# Mutating a nanobody against an FMN reductase-like protein

The starting design was a 124-residue nanobody (VHH) set against a largely helical surface of an NADPH-dependent FMN reductase-like domain-containing protein from Paenibacillaceae. All structures and binding outcomes here were computed by a structure prediction model, and none was measured in an experiment.

Target sequence: MNIVIIAGSNRKGATSTRLAEYVEGLIKEQHANVKLFDLYRSPVPFYSTDQPYSDHAALKELKQAVLNADGIILATPEYHGSISGVLKNALDHLSQEHFGNKPVLSMSSSGGAVGVSSLQQLQAIVRNLHGINMPEWISIGGEQRNWFEPGGSGVGHDMEVRIRRALGAFLEFTQRLAVKV

Starting nanobody: QVQLQESGGGLVQAGGSLRLSCTTSGFTSPFSVLSWFRQAPGEEREFVGEILTFGAPARYADSVKGRFTISRDNAKNTFYLQMNSLKTEDTAVYYCARMSFLELMLGGESYLPWGQGTQVTVSS

Predicted complex (target, then binder):
Amino acid sequence: MNIVIIAGSNRKGATSTRLAEYVEGLIKEQHANVKLFDLYRSPVPFYSTDQPYSDHAALKELKQAVLNADGIILATPEYHGSISGVLKNALDHLSQEHFGNKPVLSMSSSGGAVGVSSLQQLQAIVRNLHGINMPEWISIGGEQRNWFEPGGSGVGHDMEVRIRRALGAFLEFTQRLAVKV
Amino acid sequence: QVQLQESGGGLVQAGGSLRLSCTTSGFTSPFSVLSWFRQAPGEEREFVGEILTFGAPARYADSVKGRFTISRDNAKNTFYLQMNSLKTEDTAVYYCARMSFLELMLGGESYLPWGQGTQVTVSS
Repeated sequence: MNIVIIAGSNRKGATSTRLAEYVEGLIKEQHANVKLFDLYRSPVPFYSTDQPYSDHAALKELKQAVLNADGIILATPEYHGSISGVLKNALDHLSQEHFGNKPVLSMSSSGGAVGVSSLQQLQAIVRNLHGINMPEWISIGGEQRNWFEPGGSGVGHDMEVRIRRALGAFLEFTQRLAVKV
Repeated sequence: QVQLQESGGGLVQAGGSLRLSCTTSGFTSPFSVLSWFRQAPGEEREFVGEILTFGAPARYADSVKGRFTISRDNAKNTFYLQMNSLKTEDTAVYYCARMSFLELMLGGESYLPWGQGTQVTVSS
């Protein structure tokens, strides 16, 4: 079972990237294959129908990682009530070929209490790409962001249980769809 | 059909130890909450403790914390309740329960059908 995580921030040390890394670690505990694609480390060009992209290494890697994935995890900061521009741009390069019939787990981080607006917009984008939105999502906001800082207190028990439940449901659903007769 | 079978109950003196087993038959989710409950005569069924098959530390009711430990053997579809420093108030029928994370996410809060349980009797 192959999982891809797209970390949709272009800011060094972003909370949403640290959340993606935390989730990557939990998936590795289950011995599942996971690829974290970090848009800060591997930016992709602006989407345009006027340009050939056949030679762009980061874009080829992104497309191949999503194509080979059985399940997709999207992490984004909340910017102006929406997802990051770099995540939207990366998604504009992708299609039903990459997302079709695959479970998608959405995750966000917000300076406010929770990043619900960005998660709702991700549902619409994923639906348009023919992905299957998981009913549960992961949202980190307010003081919860401190849990992911270096030297922070770590994720509290209740939040860890919520993350593991959402992630475990996603992994099981992904496994069931990958093992089709 | 998925079914749960409790075993390992018996009579034990206060201060003693006992280990209960819960074995599942049929297909089970690899991502589940595994729980122990107990019921004394004339009382409502009460939570004892739970563990996730997907990491996280076990959680226990205050009345048993530090004395009881839940563990699992995924290869045998079995999980255990190790009961130490038993007290007369621990006397009850013990039940195991299991529910997948996927079922919880889909709005299901029903555990699998309860079995007959296993009797634990602690004498002083």

Residues are numbered sequentially along each chain, without an antibody numbering scheme. In CDR1, Ser29 hydrogen-bonded to target Glu172, and Phe31 lay against target Gln30, Gly168, Leu171 and Glu172. CDR2 placed Leu52 on target Val161, Pro57 on target His157, and Phe54 between the target helices bearing Leu26 and Leu167. In CDR3, Phe101 covered target Arg164, Arg165, Gly168 and Ala169, Leu102 met target Glu172, and Met105 reached the target loop from Met134 to Glu136.

Each step mutated the baseline, meaning the best design so far, and was compared with it.

## Step 1: Pro57→Val

Pro57 in CDR2 rested on target His157. With valine in its place, the design ranked better and became the baseline. Val57 lay against target Glu160 and Arg164 instead, so its branched side chain probably suited the nonpolar stems of these charged residues. Removing the proline ring may also have freed the backbone.

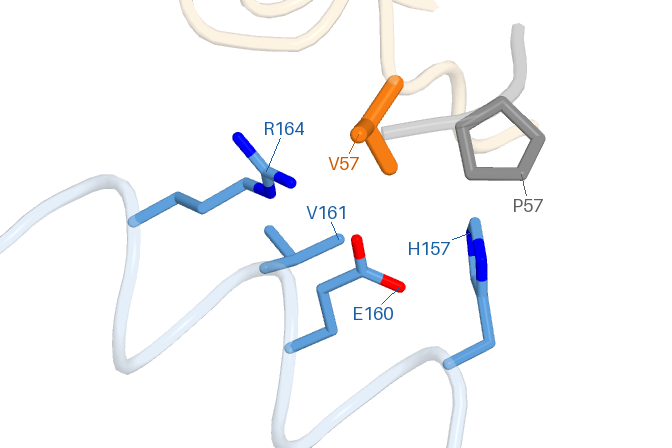
Pro57→Val, with the old side chain in gray, the new one in orange, and target His157, Glu160, Val161 and Arg164 in blue. Dashes in these pictures mark polar contacts in a single prediction; a bond that most other predictions lack is treated as absent in the text.

## Step 2: Gly108→Arg

Gly108 in CDR3 had no lasting contact with the target. Arginine left the ranking about the same, and the baseline was kept. The long side chain found no steady partner either, which may be why it mattered little.

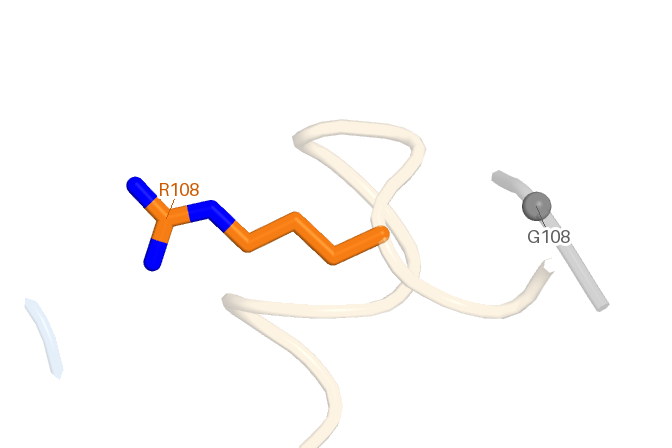
Gly108→Arg, with the old binder overlaid on the new pose and no target residue near enough to draw.

## Step 3: Glu50→Ser

Glu50 in CDR2 formed a salt bridge with target Arg165. The serine variant ranked worse and was dropped. It could not be placed on the target with confidence. Serine is short and uncharged, so the likely cost was leaving the arginine without its counter-charge.

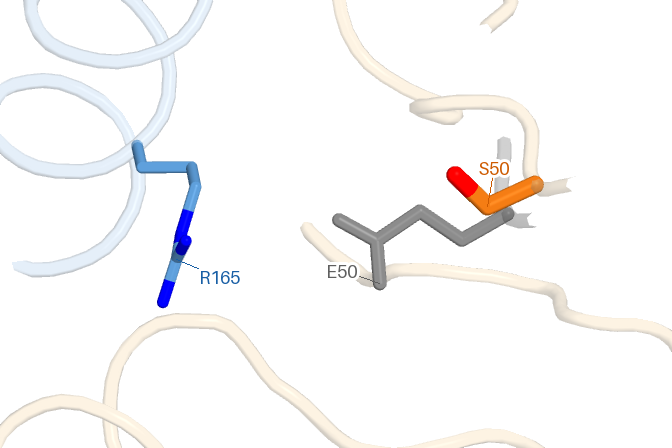
Glu50→Ser beside target Arg165.

## Step 4: Leu104→Ala/Met105→Lys

In CDR3, Leu104 grazed target Arg165, while Met105 lay on target Met134, Pro135 and Ala169. Mutated together, they gave a design that ranked worse, so neither change was kept. Ala104 still brushed Arg165, and Lys105 formed a salt bridge with target Glu136. An exposed ion pair may have been poor compensation for lost nonpolar contact, although the effects of the two mutations could not be separated.

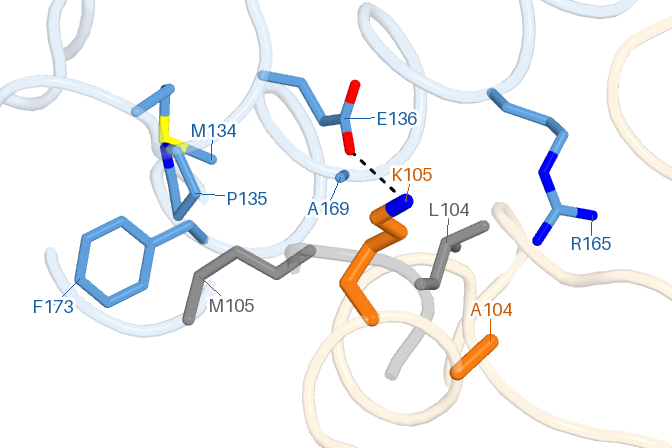
Leu104→Ala/Met105→Lys with target Met134, Pro135, Glu136, Arg165 and Ala169.

## Step 5: Ala58→Thr/Met105→Ala

Ala58 in CDR2 made a backbone hydrogen bond to target His157, and Met105 still covered target Met134, Pro135 and Ala169. This pair ranked better, and both mutations were carried forward. Thr58 kept the backbone bond, while Ala105 touched target Glu136. A smaller residue may have let CDR3 settle more easily, or threonine may have steadied an extended backbone in CDR2. Neither mutation was tested alone.

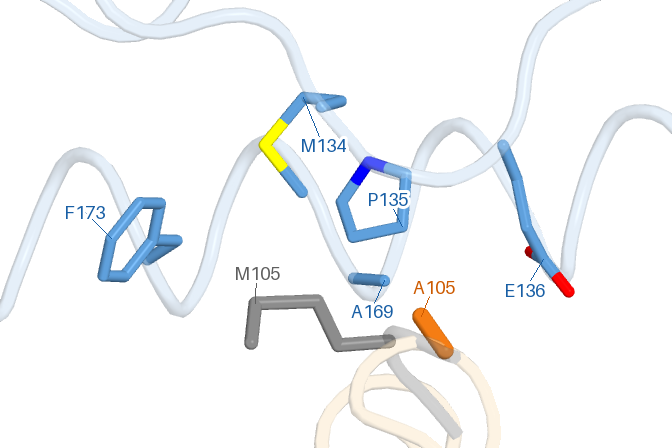
Met105→Ala near target Met134, Pro135, Glu136, Ala169 and Phe173.

## Step 6: Phe54→Tyr

Phe54 in CDR2 nestled among target Leu26, Gln30, Arg164, Leu167, Gly168 and Leu171, with a backbone hydrogen bond to Arg164. Adding a hydroxyl made no clear difference to the ranking, and phenylalanine stayed. Tyr54 lay against Gln30 and Arg164 and hydrogen-bonded to the backbone of Arg164 and Gly168, but lost the leucines. The polar gains seem to have roughly offset the hydrophobic losses.

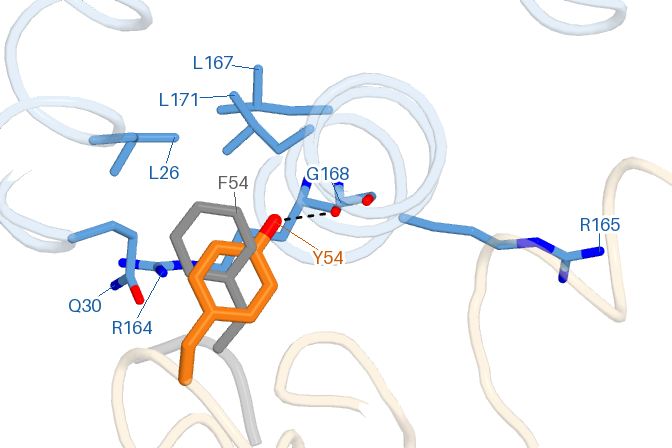
Phe54→Tyr among target Leu26, Gln30, Arg164, Leu167, Gly168 and Leu171.

## Step 7: Pro30→Leu/Leu102→Phe

Pro30 in CDR1 leaned on target Glu172, and Leu102 in CDR3 fitted among target Ala169, Glu172, Phe173 and Arg176. The double mutant ranked far worse and was discarded. No reliable arrangement of the complex emerged. The phenyl ring may have been too bulky for its site, or CDR1 may have needed the rigidity of proline.

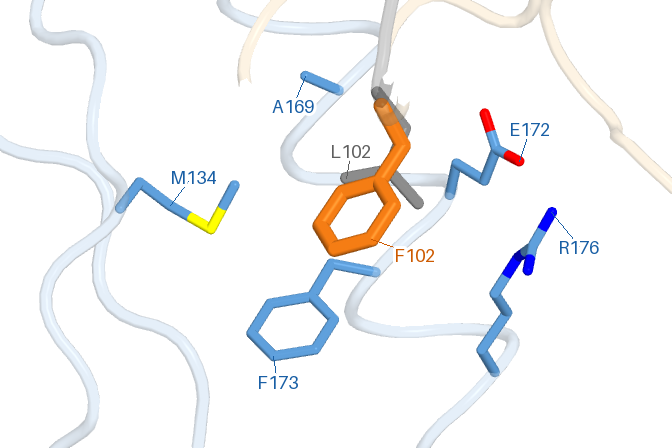
Leu102→Phe with target Met134, Ala169, Glu172, Phe173 and Arg176.

## Step 8: Phe54→Leu/Ala105→Val

Phe54 occupied the leucine-lined site between the target helices, and Ala105 touched target Glu136. Changing both produced a design that ranked far worse, and the baseline stood. Leu54 lost target Leu26 and Gly168, while Val105 added target Pro135 and Ala169. Elsewhere in CDR3, Phe101 came away from target Arg164, and Leu102 from target Ala169. The branched valine may have displaced its neighbors, though this step alone could not apportion the loss.

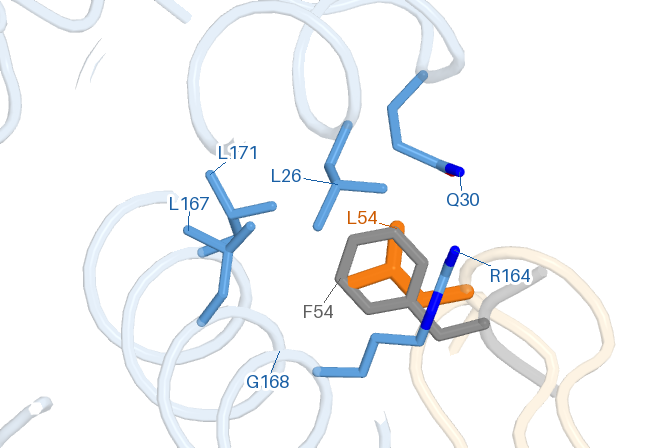
Phe54→Leu among target Leu26, Gln30, Arg164, Leu167, Gly168 and Leu171.

## Step 9: Val57→Lys

Val57 sat against target Glu160 and Arg164. Lysine there ranked far worse, so valine was retained. The variant's position on the target was uncertain. Although lysine could in principle pair with Glu160, its length and its positive charge beside Arg164 probably made it a poor fit.

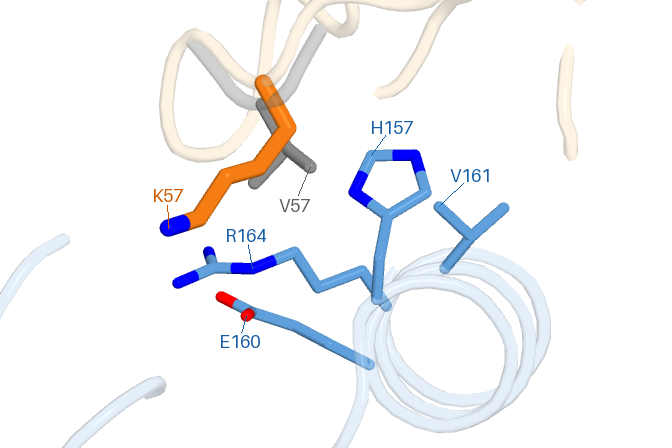
Val57→Lys near target His157, Glu160, Val161 and Arg164.

## Step 10: Phe54→Leu

Phe54, whose ring reached from target Leu26 to Gly168, was now replaced by leucine alone. The result ranked about level with the baseline and was not adopted. Leu54 kept target Gln30, Arg164 and Leu167 and the backbone bond, but lost Leu26, Gly168 and Leu171. Binder Phe31 also left target Glu172, and binder Thr58 lost its bond to target His157. The contacts did not explain why this cost so little. The comparison did suggest that the loss in step 8 came from Val105, alone or combined with Leu54.

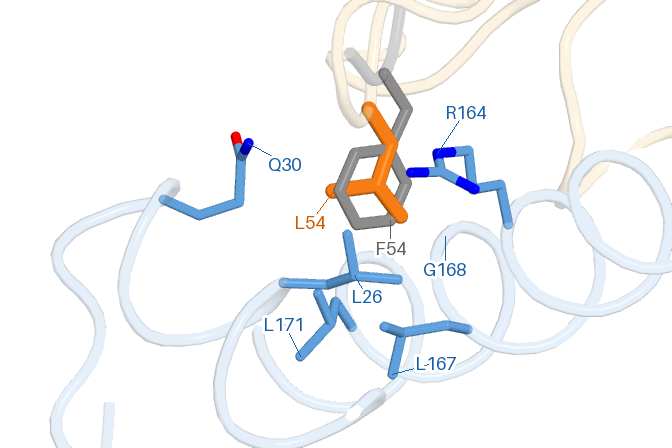
Phe54→Leu with target Leu26, Gln30, Arg164, Leu167, Gly168 and Leu171.

## Step 11: Gly55→Glu

Gly55 in CDR2 made only glancing contact with target Arg164. The glutamate variant ranked far worse and was set aside. It had no dependable placement, despite the apparent chance of a salt bridge. The loop may need a backbone conformation that favors glycine, or nearby target Glu29 and Glu160 may have repelled the new charge.

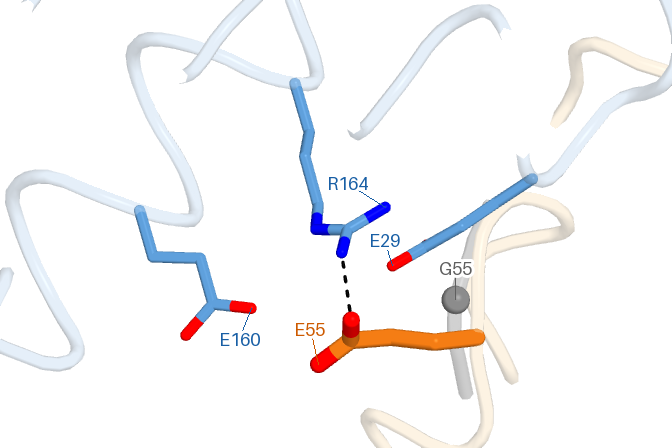
Gly55→Glu near target Glu29, Glu160 and Arg164.

## Step 12: Gly108→Arg/Ser110→Gly

Neither Gly108 nor Ser110 in CDR3 touched the target consistently. With both mutated, the design ranked better and became the baseline. The new residues made no steady target contact either, so contacts did not account for the gain. Arg108 alone had changed little on an earlier baseline, which hinted that Gly110 or the combination acted through loop shape.

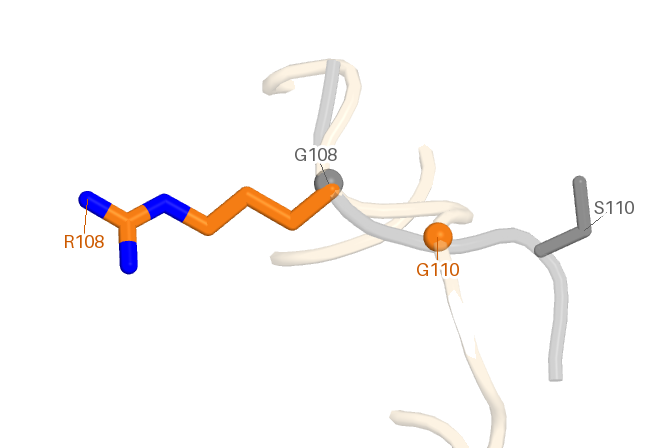
Gly108→Arg/Ser110→Gly, with no target residue close enough to show.

## Step 13: Ala105→His

Ala105 rested against target Glu136. Histidine in its place ranked far worse, and alanine stayed. His105 found no stable target contact. Binder Pro30 lost target Glu172, binder Phe31 lost target Gly168, and binder Leu52 moved from target Arg164 to Arg165. Such distant changes suggested that the ring fitted poorly and shifted the whole nanobody.

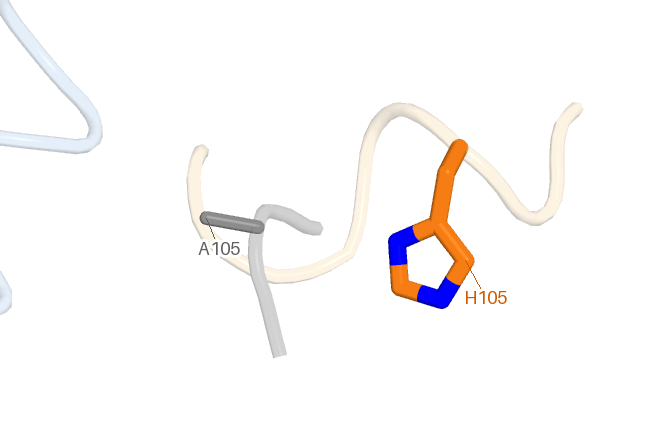
Ala105→His, with the old binder overlaid on the new pose and no target residue within drawing range.

## Step 14: Arg59→Thr

Arg59 in CDR2 only skimmed target His157. Threonine ranked better and was carried forward. Thr59 hydrogen-bonded to His157, and binder Val57 regained a contact with target Glu160 that had lapsed in the baseline. The short side chain probably held its hydroxyl at a suitable distance from the histidine, whereas arginine had been too long and mobile to engage it.

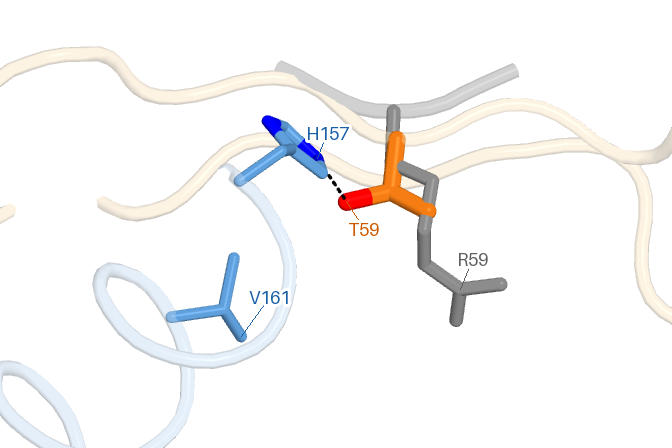
Arg59→Thr beside target His157 and Val161.

## Step 15: Phe54→Leu

Phe54 still filled its site between the target helices when leucine was tried on the baseline containing Thr59, Arg108 and Gly110. The variant ranked worse and was not kept. As in step 10, Leu54 lost target Leu26, Gly168 and Leu171. Those losses may have mattered more once the rest of the binder had improved, though the contacts did not show why. A mutation tolerated in one background can be costly in another.

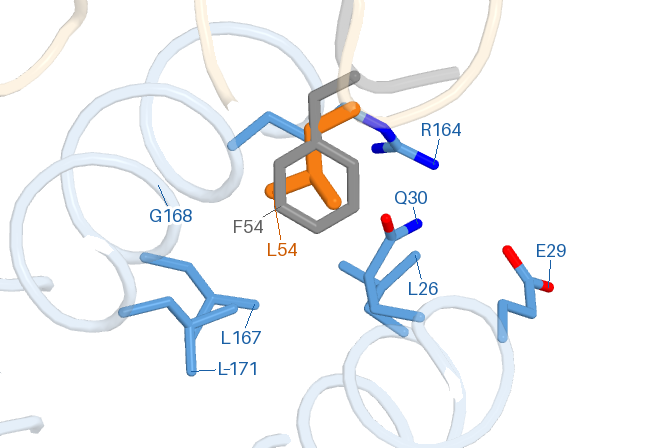
Phe54→Leu amid target Leu26, Glu29, Gln30, Arg164, Leu167, Gly168 and Leu171.

## Step 16: Leu102→Tyr

Leu102 contacted target Ala169, Glu172, Phe173 and Arg176. With tyrosine the design ranked worse, leaving the baseline unchanged. Tyr102 touched only Phe173. The site appeared to suit a compact aliphatic side chain better than an aromatic ring, in keeping with step 7.

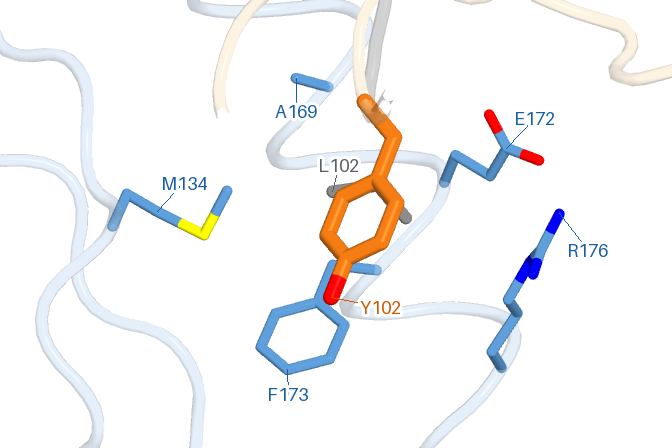
Leu102→Tyr with target Met134, Ala169, Glu172, Phe173 and Arg176.

## Step 17: Pro30→Lys/Gly110→Asp

Pro30 lay on target Glu172, while Gly110 had no regular target partner. The ranking was essentially unchanged, and neither mutation was retained. Lys30 hydrogen-bonded to target Gln30 and made a backbone hydrogen bond to Glu172, while Asp110 remained without a steady contact. Unless opposing effects canceled, neither proline nor glycine was essential here, which made Phe102 the likelier source of the loss in step 7.

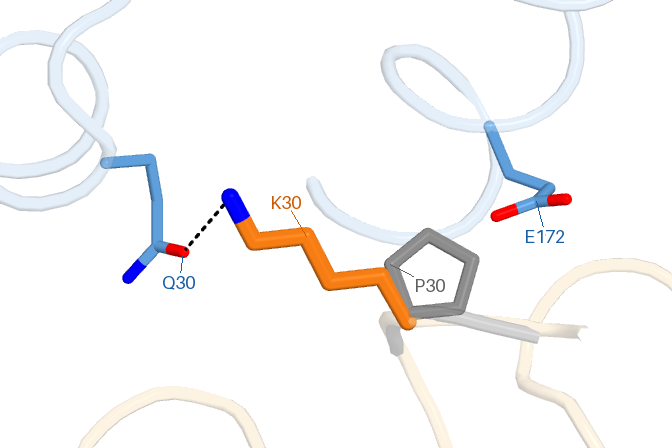
Pro30→Lys beside target Gln30 and Glu172.

## The final design

The best design came from step 14 and carried Pro57→Val/Ala58→Thr/Arg59→Thr/Met105→Ala/Gly108→Arg/Ser110→Gly. It ranked far better than the start, and its interface was predicted with confidence.

Final sequence: QVQLQESGGGLVQAGGSLRLSCTTSGFTSPFSVLSWFRQAPGEEREFVGEILTFGAVTTYADSVKGRFTISRDNAKNTFYLQMNSLKTEDTAVYYCARMSFLELALGREGYLPWGQGTQVTVSS

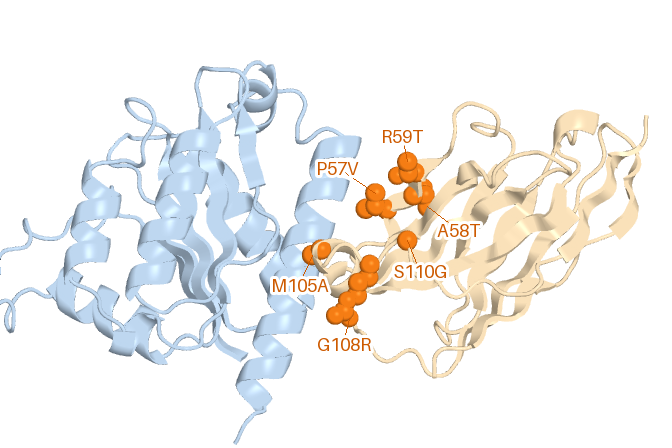
The final complex, with the target in pale blue, the binder in pale orange, and side chains that differ from the start as orange spheres.

## What this target wants from a binder

The predictions favored hydrophobic cover of the target helix around Gly168, supplied by binder Phe31, Leu52, Phe54, Phe101 and Leu102. An aromatic ring was the safer choice at binder position 54, whereas position 102 preferred leucine. Along the same helix, they favored a compact nonpolar residue at 57 against target Glu160 and Arg164, and a short hydrogen-bonding residue at 59 beside target His157, which also bonded to the backbone of binder residue 58. Binder Ser29 kept its hydrogen bond to target Glu172, and an acidic residue at 50 appeared worth preserving opposite target Arg165.

The predictions disfavored lysine at binder position 57, glutamate in place of Gly55, and an aromatic ring at 102. At 105, alanine served well, histidine did not, and valine and lysine appeared only in pairs that ranked worse. Binder positions 108 and 110 together improved predicted binding without steady target contact, so the parts of CDR3 outside the interface also merited attention.